Side-chain swaps in an antibody Fv against an HMA domain-containing protein

The target was an HMA domain-containing protein: MKNFELMRTILLAMSILFLSANLRAEKTTISFETNAICGMCIDRIEEACYALQGVKNVDVDLEDKTVSVTFNDAKTSEEAIKMAVADAGYVAGNFAPNPISQESLPGCCGGKQGEKSGCSASEGKN

The starting Fv, numbered sequentially along each chain, was: VH: EVQLVQSGAEVKKPGSSVKVSCKASGYTFTRGRGNWVRQAPGQGLEWMGEIFFVNDNTFYAQKFQGRVTITADKSTSTAYMELSSLRSEDTAVYYCARPGGPPDSWNAFVYWGQGTTVTVSS VL: DIQMTQSPSSLSASVGDRVTITCRISENKKPWVAWYQQKPGKAPKLLIYADSNLADGVPSRFSGSGSGTDFTLTISSLQPEDFATYYCQHKRVKQSTFGQGTKLEIK

Backbone model:
């Protein structure tokens, strides 16, 4: 058939996909692996996530080493959330930690530096 | 050195609103968090809510949801707490409080304002 | 909501005594407990953060410990300046609860 009918069909399909994406702008929950092992790690990960617009809930499970985030997917994304956690110096699923941020963490928080006061490595790893 | 200076005491009638200010000095306002805590006479401490200064994201204790509004003006380094529909049981000292800087004491309140007495009476 | 139950509500002790104040949290979700001292007419002062860490400038006679849902503030040898009201706090982003307080009075 004519190229114009094919192009109109493609444009209509793209419009439907766009409308469907907009209609799905509601709460989404994701989970991803992390290397957090202590309470101060939880504090840092929560701070990073809640500084993003649209983040509604953050749950860091030190036993399972997972971060679960509930958010408005019209305001932020899984990638933005993982990047914020990685920029704070923590593993976020397939996102490696920012090396500068990670080196500045106490050892109990996944850093390479010696222990500082206020962080206990007694919990949960291994 | 961080200092938090609050506005002066207020006397209010039931049904009105109060807005308490908290001016910070020596604190990097755009990267911090602001908290508000109140204490009724002879009573304990009660957390009201918190604001992220970077994006004005706010979270309120359920008890105050719908009556409290926390805001900030970054240009003047001042945070505000407004409590509406005042009742006599809202008579209290109101404190602004801030957690310490990273990495230590993130959630514990290192810095406190001097307190603002709000009296609600008919 | 997380509830914090602090005990005792009041305590009488003498200079030199060892005192213990406890705080129980309603849920074991890896809570972070802080301890504050408050004197009449003054804002609270942070003593202990993240369960067991001394805040800057706090004397070593203050210590914090705890696990699960039970947390303790200990003053190993009371000094005259320690007579005050003490509060425990659980605080995370989005959530905070104070205990109801413990008034420590001179015997």
């Amino acid at each position: 058939m004519k190229n114009f009918e094919l192009m109109r069909t493609i444009l209509l399909a793209m419009s439907i996909l766009f409308l469907s994406a907009n209609l799905r702008a509601e709460k989404t929950t994701i989970s991803f692996e992390t290397n957090a092992i202590c309470g101060m790690c939880i504090d840092r990960i929560e701070e990073a996530c809640y500084a993003l617009q649209g983040v509604k809930n953050v749950d860091v499970d030190l036993e399972d080493k997972t971060v679960s985030v509930t958010f408005n997917d019209a305001k932020t994304s899984e990638e933005a959330i993982k990047m914020a956690v990685a920029d704070a110096g923590y593993v976020a699923g397939n996102f490696a930690p920012n090396p500068i941020s990670q080196e500045s963490l106490p050892g109990c928080c996944g850093g390479k530096q010696g222990e500082k006061s206020g962080c206990s490595a007694s919990e949960g790893k291994n | 050195e961080v200092q938090l200076v609050q506005s002066g005491a207020e006397v209010k009638k039931p049904g009105s609103s109060v807005k308490v200010s908290c001016k910070a000095s020596g604190y990097t306002f755009t990267r911090g968090r602001g908290n508000w805590v109140r204490q009724a006479p002879g009573q304990g401490l009660e957390w009201m809510g918190e604001i992220f200064f970077v994006n004005d994201n706010t979270f309120y204790a359920q008890k105050f949801q719908g009556r409290v509004t926390i805001t900030a003006d970054k240009s003047t380094s001042t945070a505000y707490m407004e409590l509406s529909s005042l009742r006599s049981e809202d008579t209290a000292v109101y404190y602004c409080a801030r957690p310490g800087g990273p990495p230590d004491s993130w959630n514990a309140f290192v810095y406190w304002g001097q307190g603002t007495t709000v009296t609600v009476s008919s | 909501d997380i509830q914090m139950t602090q005990s005792p509500s009041s305590l009488s002790a003498s200079v030199g005594d060892r005192v213990t104040i406890t705080c129980r949290i309603s849920e074991n979700k890896k809570p972070w407990v802080a301890w504050y001292q408050q004197k009449p007419g003054k804002a609270p002062k942070l003593l202990i953060y993240a369960d067991s860490n001394l805040a800057d400038g706090v004397p070593s006679r203050f210590s914090g410990s705890g696990s699960g849902t039970d947390f303790t503030l200990t003053i190993s040898s009371l000094q005259p300046e320690d007579f005050a009201t003490y509060y425990c706090q659980h605080k995370r982003v989005k959530q905070s609860t104070f205990g109801q307080g413990t008034k420590l009075e001179i015997k």

Every structure and binding change here came from a computational model, and none was measured.

The first variant combined light-chain Y49E and R92Y, and the predicted verdict was greatly reduced binding. Light-chain R92, in CDR-L3, had formed a salt bridge with target E46, which a neutral tyrosine could not replace. Light-chain Y49, in the framework, had only grazed target S117. The lost charge pair seemed the likelier cause, but the variant could not be placed reliably on the target. The starting design remained the current lead.

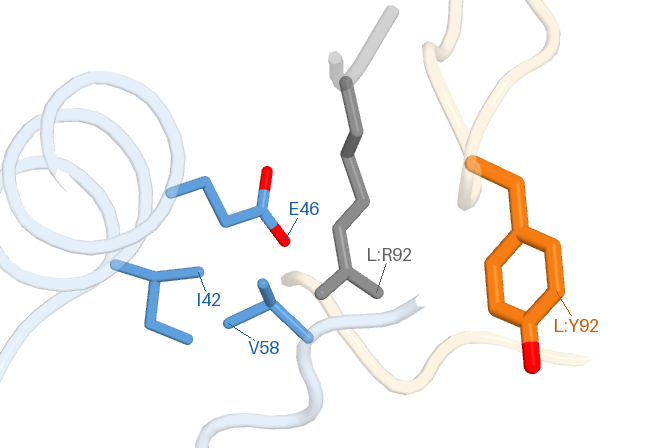
Light-chain R92Y is laid onto the earlier pose by target I42, E46 and V58, with the old side chain gray, the new one orange and the target blue. Throughout, dashed lines are the polar contacts of just the one model drawn; the description keeps to bonds found in a majority of the models.

Per the model, heavy-chain N57K and P103R with light-chain S52D and N53I probably impaired recognition of the target. Heavy-chain N57 had hydrogen-bonded to the backbone of target Y50, and the backbone of heavy-chain P103 to target R44. Both bonds disappeared, and all the new residues made only glancing contact, the light-chain pair around target K116 and S117. The pose also shifted, costing heavy-chain F52 its packing against target A51, and contacts gained elsewhere apparently did not compensate.

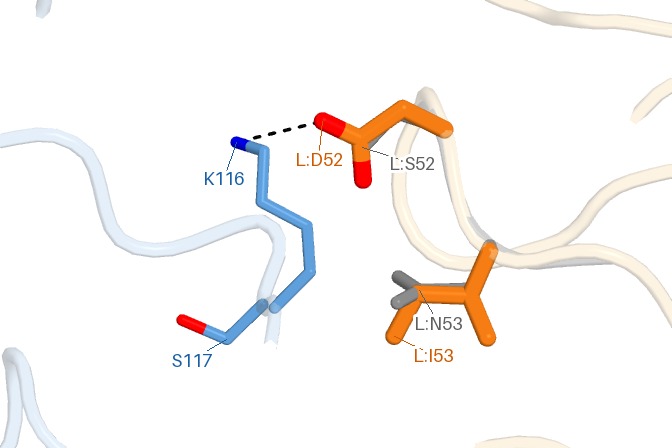
Light-chain S52D and N53I appear by target K116 and S117, with the old binder laid onto the new pose.

There was reason to expect that heavy-chain N107K with light-chain K94Q made binding much weaker. Heavy-chain N107, in CDR-H3, had hydrogen-bonded to target D43, while light-chain K94 had lain against target Y50 and bonded to the backbone of target K56. Lysine beside an aspartate sounds attractive, but it may have been too long for a spot that suited asparagine. No dependable pose emerged to check that idea.

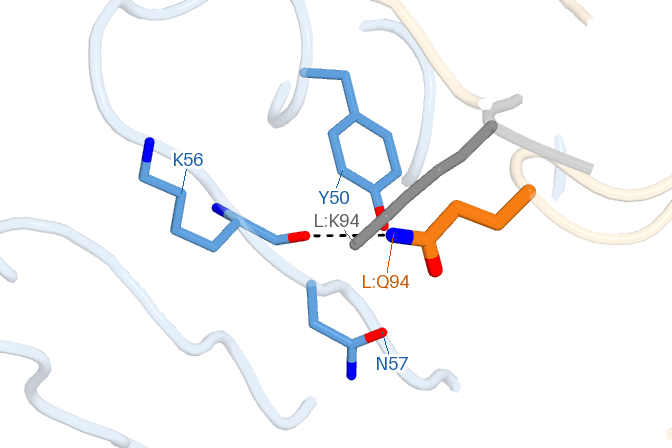
Light-chain K94Q is shown with target Y50, K56 and N57.

Once heavy-chain N57E and light-chain W32K were introduced, the predicted interaction weakened sharply. Unlike the asparagine it replaced, glutamate had no side-chain donor to offer the backbone of target Y50. The lysine removed a CDR-L1 ring that had both packed against and hydrogen-bonded to target D43. Either loss could have mattered, and the new contacts could not be modelled with confidence.

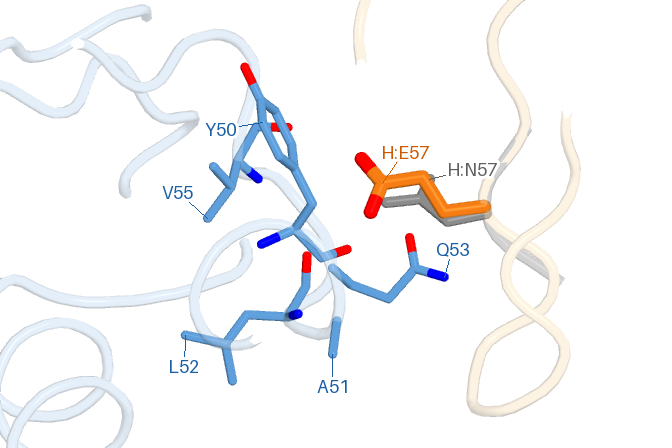
Heavy-chain N57E is laid onto the earlier pose near target Y50, A51, L52, Q53 and V55.

For heavy-chain R31E with light-chain R92Y, the computed verdict was much poorer binding. The arginine that paired with target E46 was removed again, and the heavy-chain swap put a negative charge where R31 had brushed target E47. The pose was uncertain, but stripping positive charge from a surface facing an acidic helix was a plausible explanation.

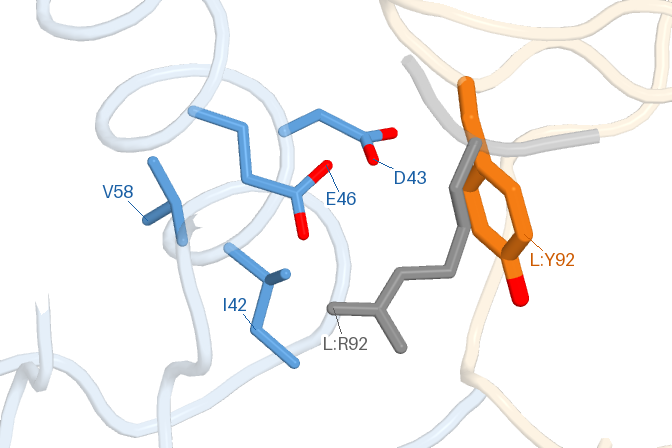
Light-chain R92Y is shown with target I42, D43, E46 and V58.

According to the model, heavy-chain N55S with light-chain K30H probably enhanced recognition. Heavy-chain N55, in CDR-H2, had hydrogen-bonded with target A51 and Q53. The smaller serine bonded to the backbone of target Y50 instead and nestled against A51, L52 and Q53, while neighboring heavy-chain N57 gained a bond to the target L52 backbone. The histidine kept the lysine's contact with target L62 and added I42. Some packing was lost elsewhere, but a closer fit at either site may have outweighed it. This variant became the current lead, carrying both swaps forward.

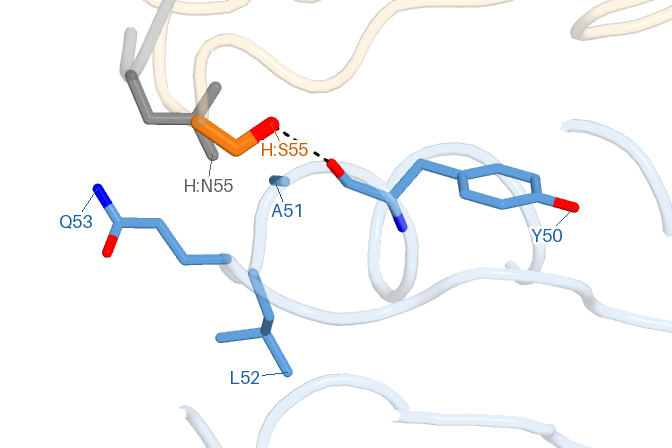
Heavy-chain N55S is shown with target Y50, A51, L52 and Q53.

Heavy-chain F52Y with light-chain W32R was expected to make binding neither appreciably stronger nor weaker. The tyrosine covered target E47 and Y50 just as phenylalanine had. Light-chain W32 had been resting on target G39 and G118, and arginine kept G39 while forming a salt bridge with target D43. The pose shifted, moving heavy-chain W106 from target M40 to E47. It looked like an even trade, and neither swap was kept.

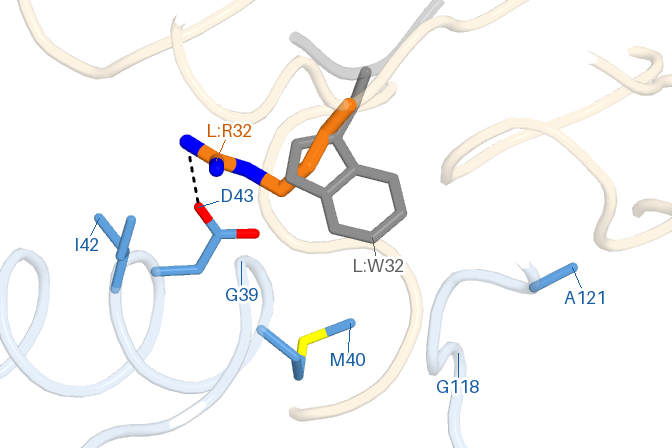
Light-chain W32R is shown with target G39, M40, I42, D43, G118 and A121.

With heavy-chain S55D and light-chain R92K in place, the modelled interaction weakened greatly. The aspartate gave up serine's bond to target Y50 and formed salt bridges with target K56 and K75. In the shifted pose, heavy-chain N57 left the backbone of target Y50 and L52 for V55. Meanwhile, light-chain K92 lost the bridge to target E46 and only skimmed D43. Keeping the positive charge had not preserved that contact, and the new bridges apparently could not make up for the losses.

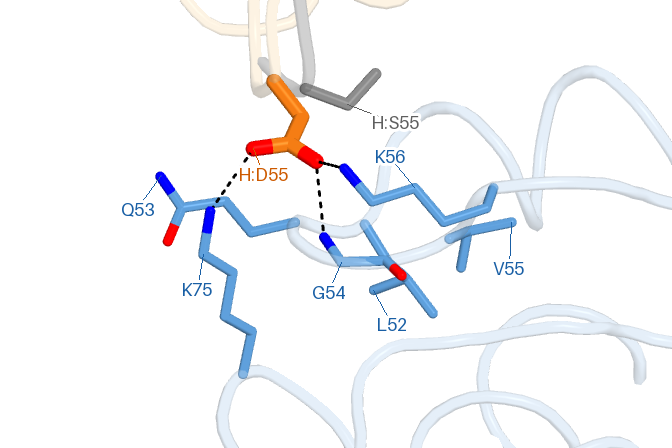
Heavy-chain S55D appears by target L52, Q53, G54, V55, K56 and K75, with the old binder laid onto the new pose.

The model's verdict on light-chain W32Y and V93I was improved binding. The tyrosine stayed against target G39, gave up G118 and hydrogen-bonded to the backbone of target M40. Isoleucine, a carbon larger than valine, kept the packing against target E46 and Y50 and reached E47 as well. Next door, light-chain K94 gained a hydrogen bond to target Y50. Fuller coverage of the helix may have explained the gain, though neither swap was tested alone. Both were carried forward in the current lead.

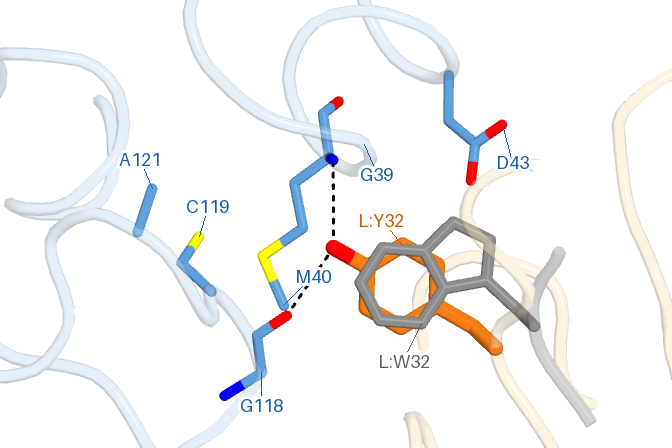
Light-chain W32Y is shown with target G39, M40, D43, G118, C119 and A121.

Heavy-chain R33H, N57Y and N107D together with light-chain R92F probably impaired recognition severely, per the model. In the current lead, heavy-chain R33 formed a salt bridge with target E47, and heavy-chain N57 held the backbone of target Y50 and L52. Heavy-chain N107 bonded to target D43, which by now was also the partner of light-chain R92. The variant had no trustworthy pose, but removing both arginines and setting an aspartate beside target D43 likely spoiled the charge match.

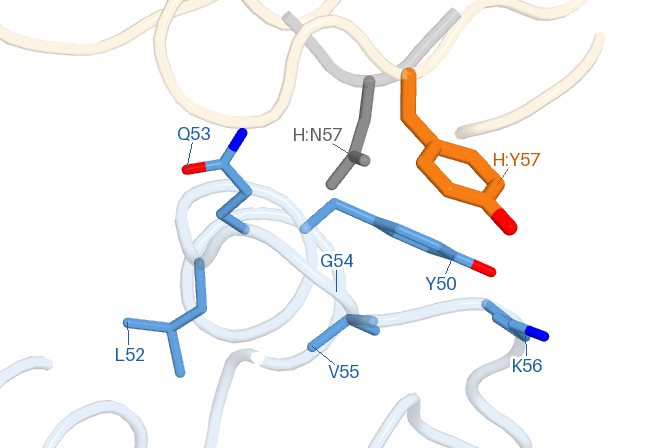
Heavy-chain N57Y is shown with target Y50, L52, Q53, G54, V55 and K56.

There were grounds to expect that heavy-chain F59D and P103Q made binding weaker. Heavy-chain F59 had packed against target Y50, whereas aspartate made no lasting contact, and light-chain K94 lost its hydrogen bonds to target Y50 and N57. Proline and glutamine at heavy-chain 103 both merely brushed the target. The loosening around target Y50 was therefore the likelier cause, despite a new bond between light-chain Y49 and target K116.

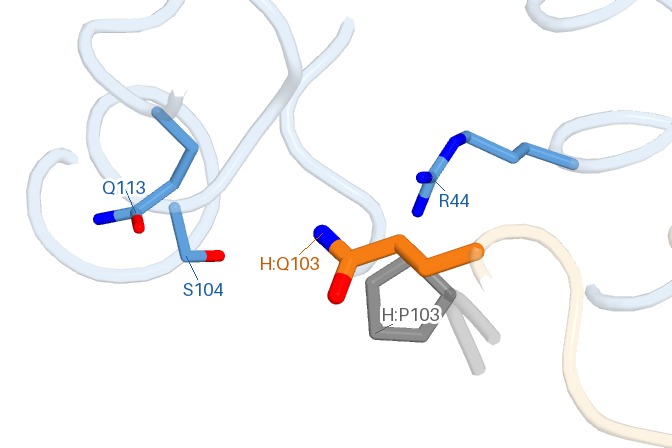
Heavy-chain P103Q is shown with target R44, S104 and Q113.

After heavy-chain F52L and S55D went in, the computed interaction became far weaker. Leucine still met target Y50 but lost the ring's contact with E47. Aspartate again paired with target K56, the pose again shifted, and heavy-chain N57 moved from the backbone of target Y50 and L52 to that of V55 and K56. Seeing this with light-chain R92 intact suggested that the aspartate drew CDR-H2 out of register, although the leucine may have contributed.

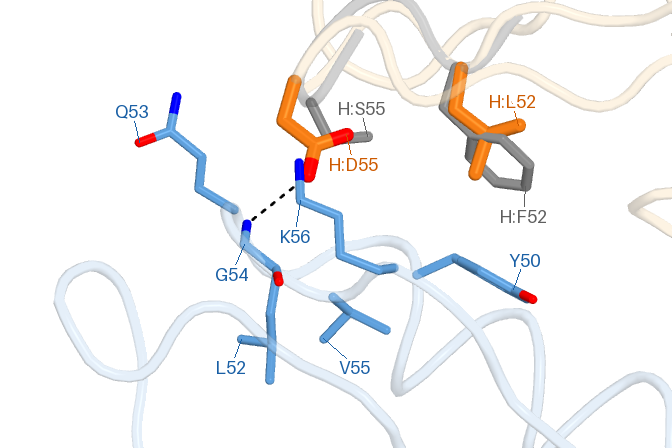
Heavy-chain S55D and F52L appear by target Y50, L52, Q53, G54, V55 and K56, with the old binder laid onto the new pose.

The predicted verdict on heavy-chain W106Y with light-chain I93A was essentially unchanged binding. The tryptophan had packed against target M40 and R44, and tyrosine kept M40, reached S117 and hydrogen-bonded to R44. Alanine retained target E46 and Y50 but lost E47, and light-chain K94 left target Y50 for the K56 backbone. Gains and losses may have cancelled, and the current lead stayed as it was.

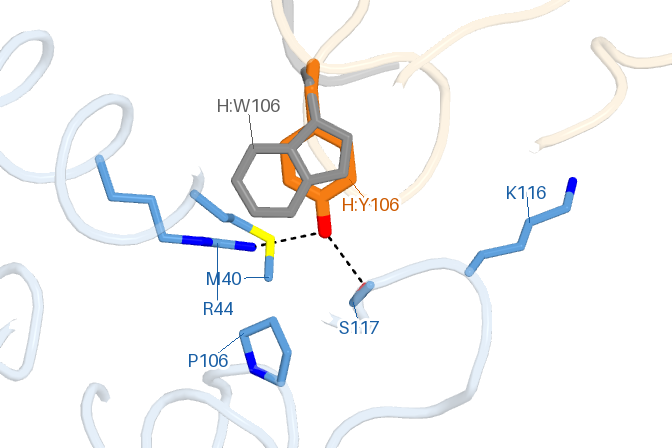
Heavy-chain W106Y is shown with target M40, R44, P106, K116 and S117.

Per the model, heavy-chain F29S, D104P and W106P with light-chain S96G probably enhanced recognition. Of these positions, only heavy-chain 106 touched the target steadily, with proline packing against target M40 and R44 as tryptophan had. Elsewhere, heavy-chain R31 gained a salt bridge with target E47, heavy-chain R33 packed against that same glutamate, and heavy-chain F52 regained target A51. Light-chain H30 lost target I42, and light-chain Y32 lost its bond to target M40. The prolines may have stiffened CDR-H3 in a useful shape, but the contacts did not reveal which swap mattered. All four joined the current lead.

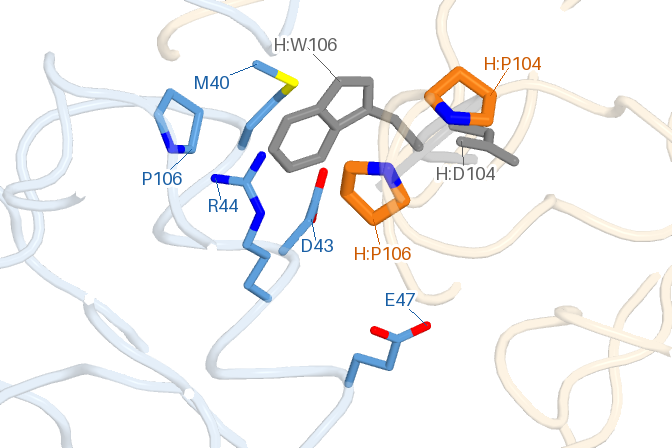
Heavy-chain W106P and D104P are shown with target M40, D43, R44, E47 and P106.

Heavy-chain F52Y and S105F with light-chain D51E and R92L were expected to make binding much weaker. Leucine could not reproduce the salt bridge from light-chain R92 to target D43. Light-chain D51 had hydrogen-bonded to target S120, and heavy-chain S105 had lightly touched target M40, so larger residues there may have fitted poorly. Heavy-chain F52Y, tolerated in an earlier pairing, was a less likely culprit. With no reliable pose, the cause stayed uncertain.

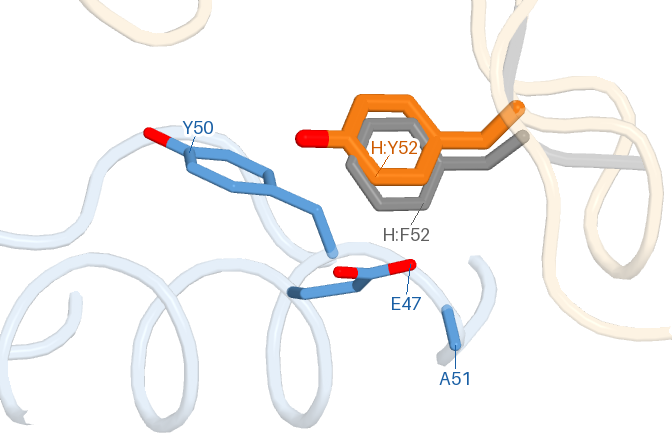
Heavy-chain F52Y is shown with target E47, Y50 and A51.

The best design overall carried heavy-chain F29S, N55S, D104P and W106P with light-chain K30H, W32Y, V93I and S96G, and was predicted to bind far better than the start. Its sequence was: VH: EVQLVQSGAEVKKPGSSVKVSCKASGYTSTRGRGNWVRQAPGQGLEWMGEIFFVSDNTFYAQKFQGRVTITADKSTSTAYMELSSLRSEDTAVYYCARPGGPPPSPNAFVYWGQGTTVTVSS VL: DIQMTQSPSSLSASVGDRVTITCRISENKHPYVAWYQQKPGKAPKLLIYADSNLADGVPSRFSGSGSGTDFTLTISSLQPEDFATYYCQHKRIKQGTFGQGTKLEIK

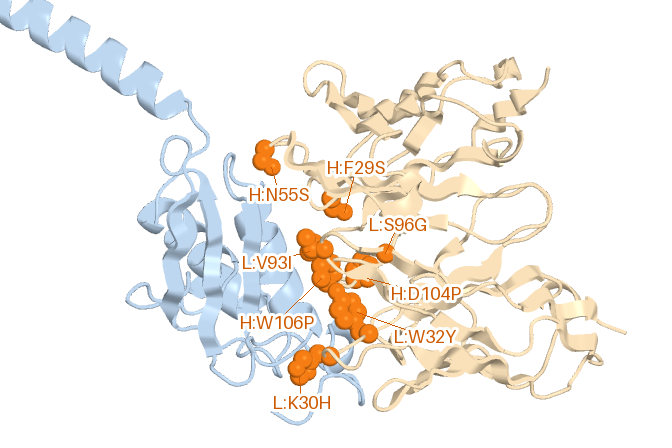
The whole complex shows the target in pale blue, the binder in pale orange and the side chains changed from the start as orange spheres.

The predictions favored a binder that met the target's acidic helix with arginines and hydrogen-bond donors: heavy-chain R31 and R33 at target E47, and light-chain R92, light-chain Y32 and heavy-chain N107 at target D43. They favored surrounding target Y50 with aromatic rings at heavy-chain 52 and 59, an aliphatic residue at light-chain 93 and lysine at light-chain 94. Small, neutral, polar residues at heavy-chain 55 and 57 suited the target backbone at Y50 and L52. Proline or an aromatic ring at heavy-chain 106 covered target M40, and histidine at light-chain 30 covered target L62.

The predictions went against every variant that replaced light-chain R92, even with lysine, replaced heavy-chain N57, P103 or N107, removed the ring at heavy-chain 52 or 59, or put aspartate at heavy-chain 55. Those swaps always came with others, so their individual costs remained inferences. On that evidence, the things to avoid were acids facing the acidic helix, thinner packing around target Y50, and new salt bridges gained at the expense of the existing backbone hydrogen bonds.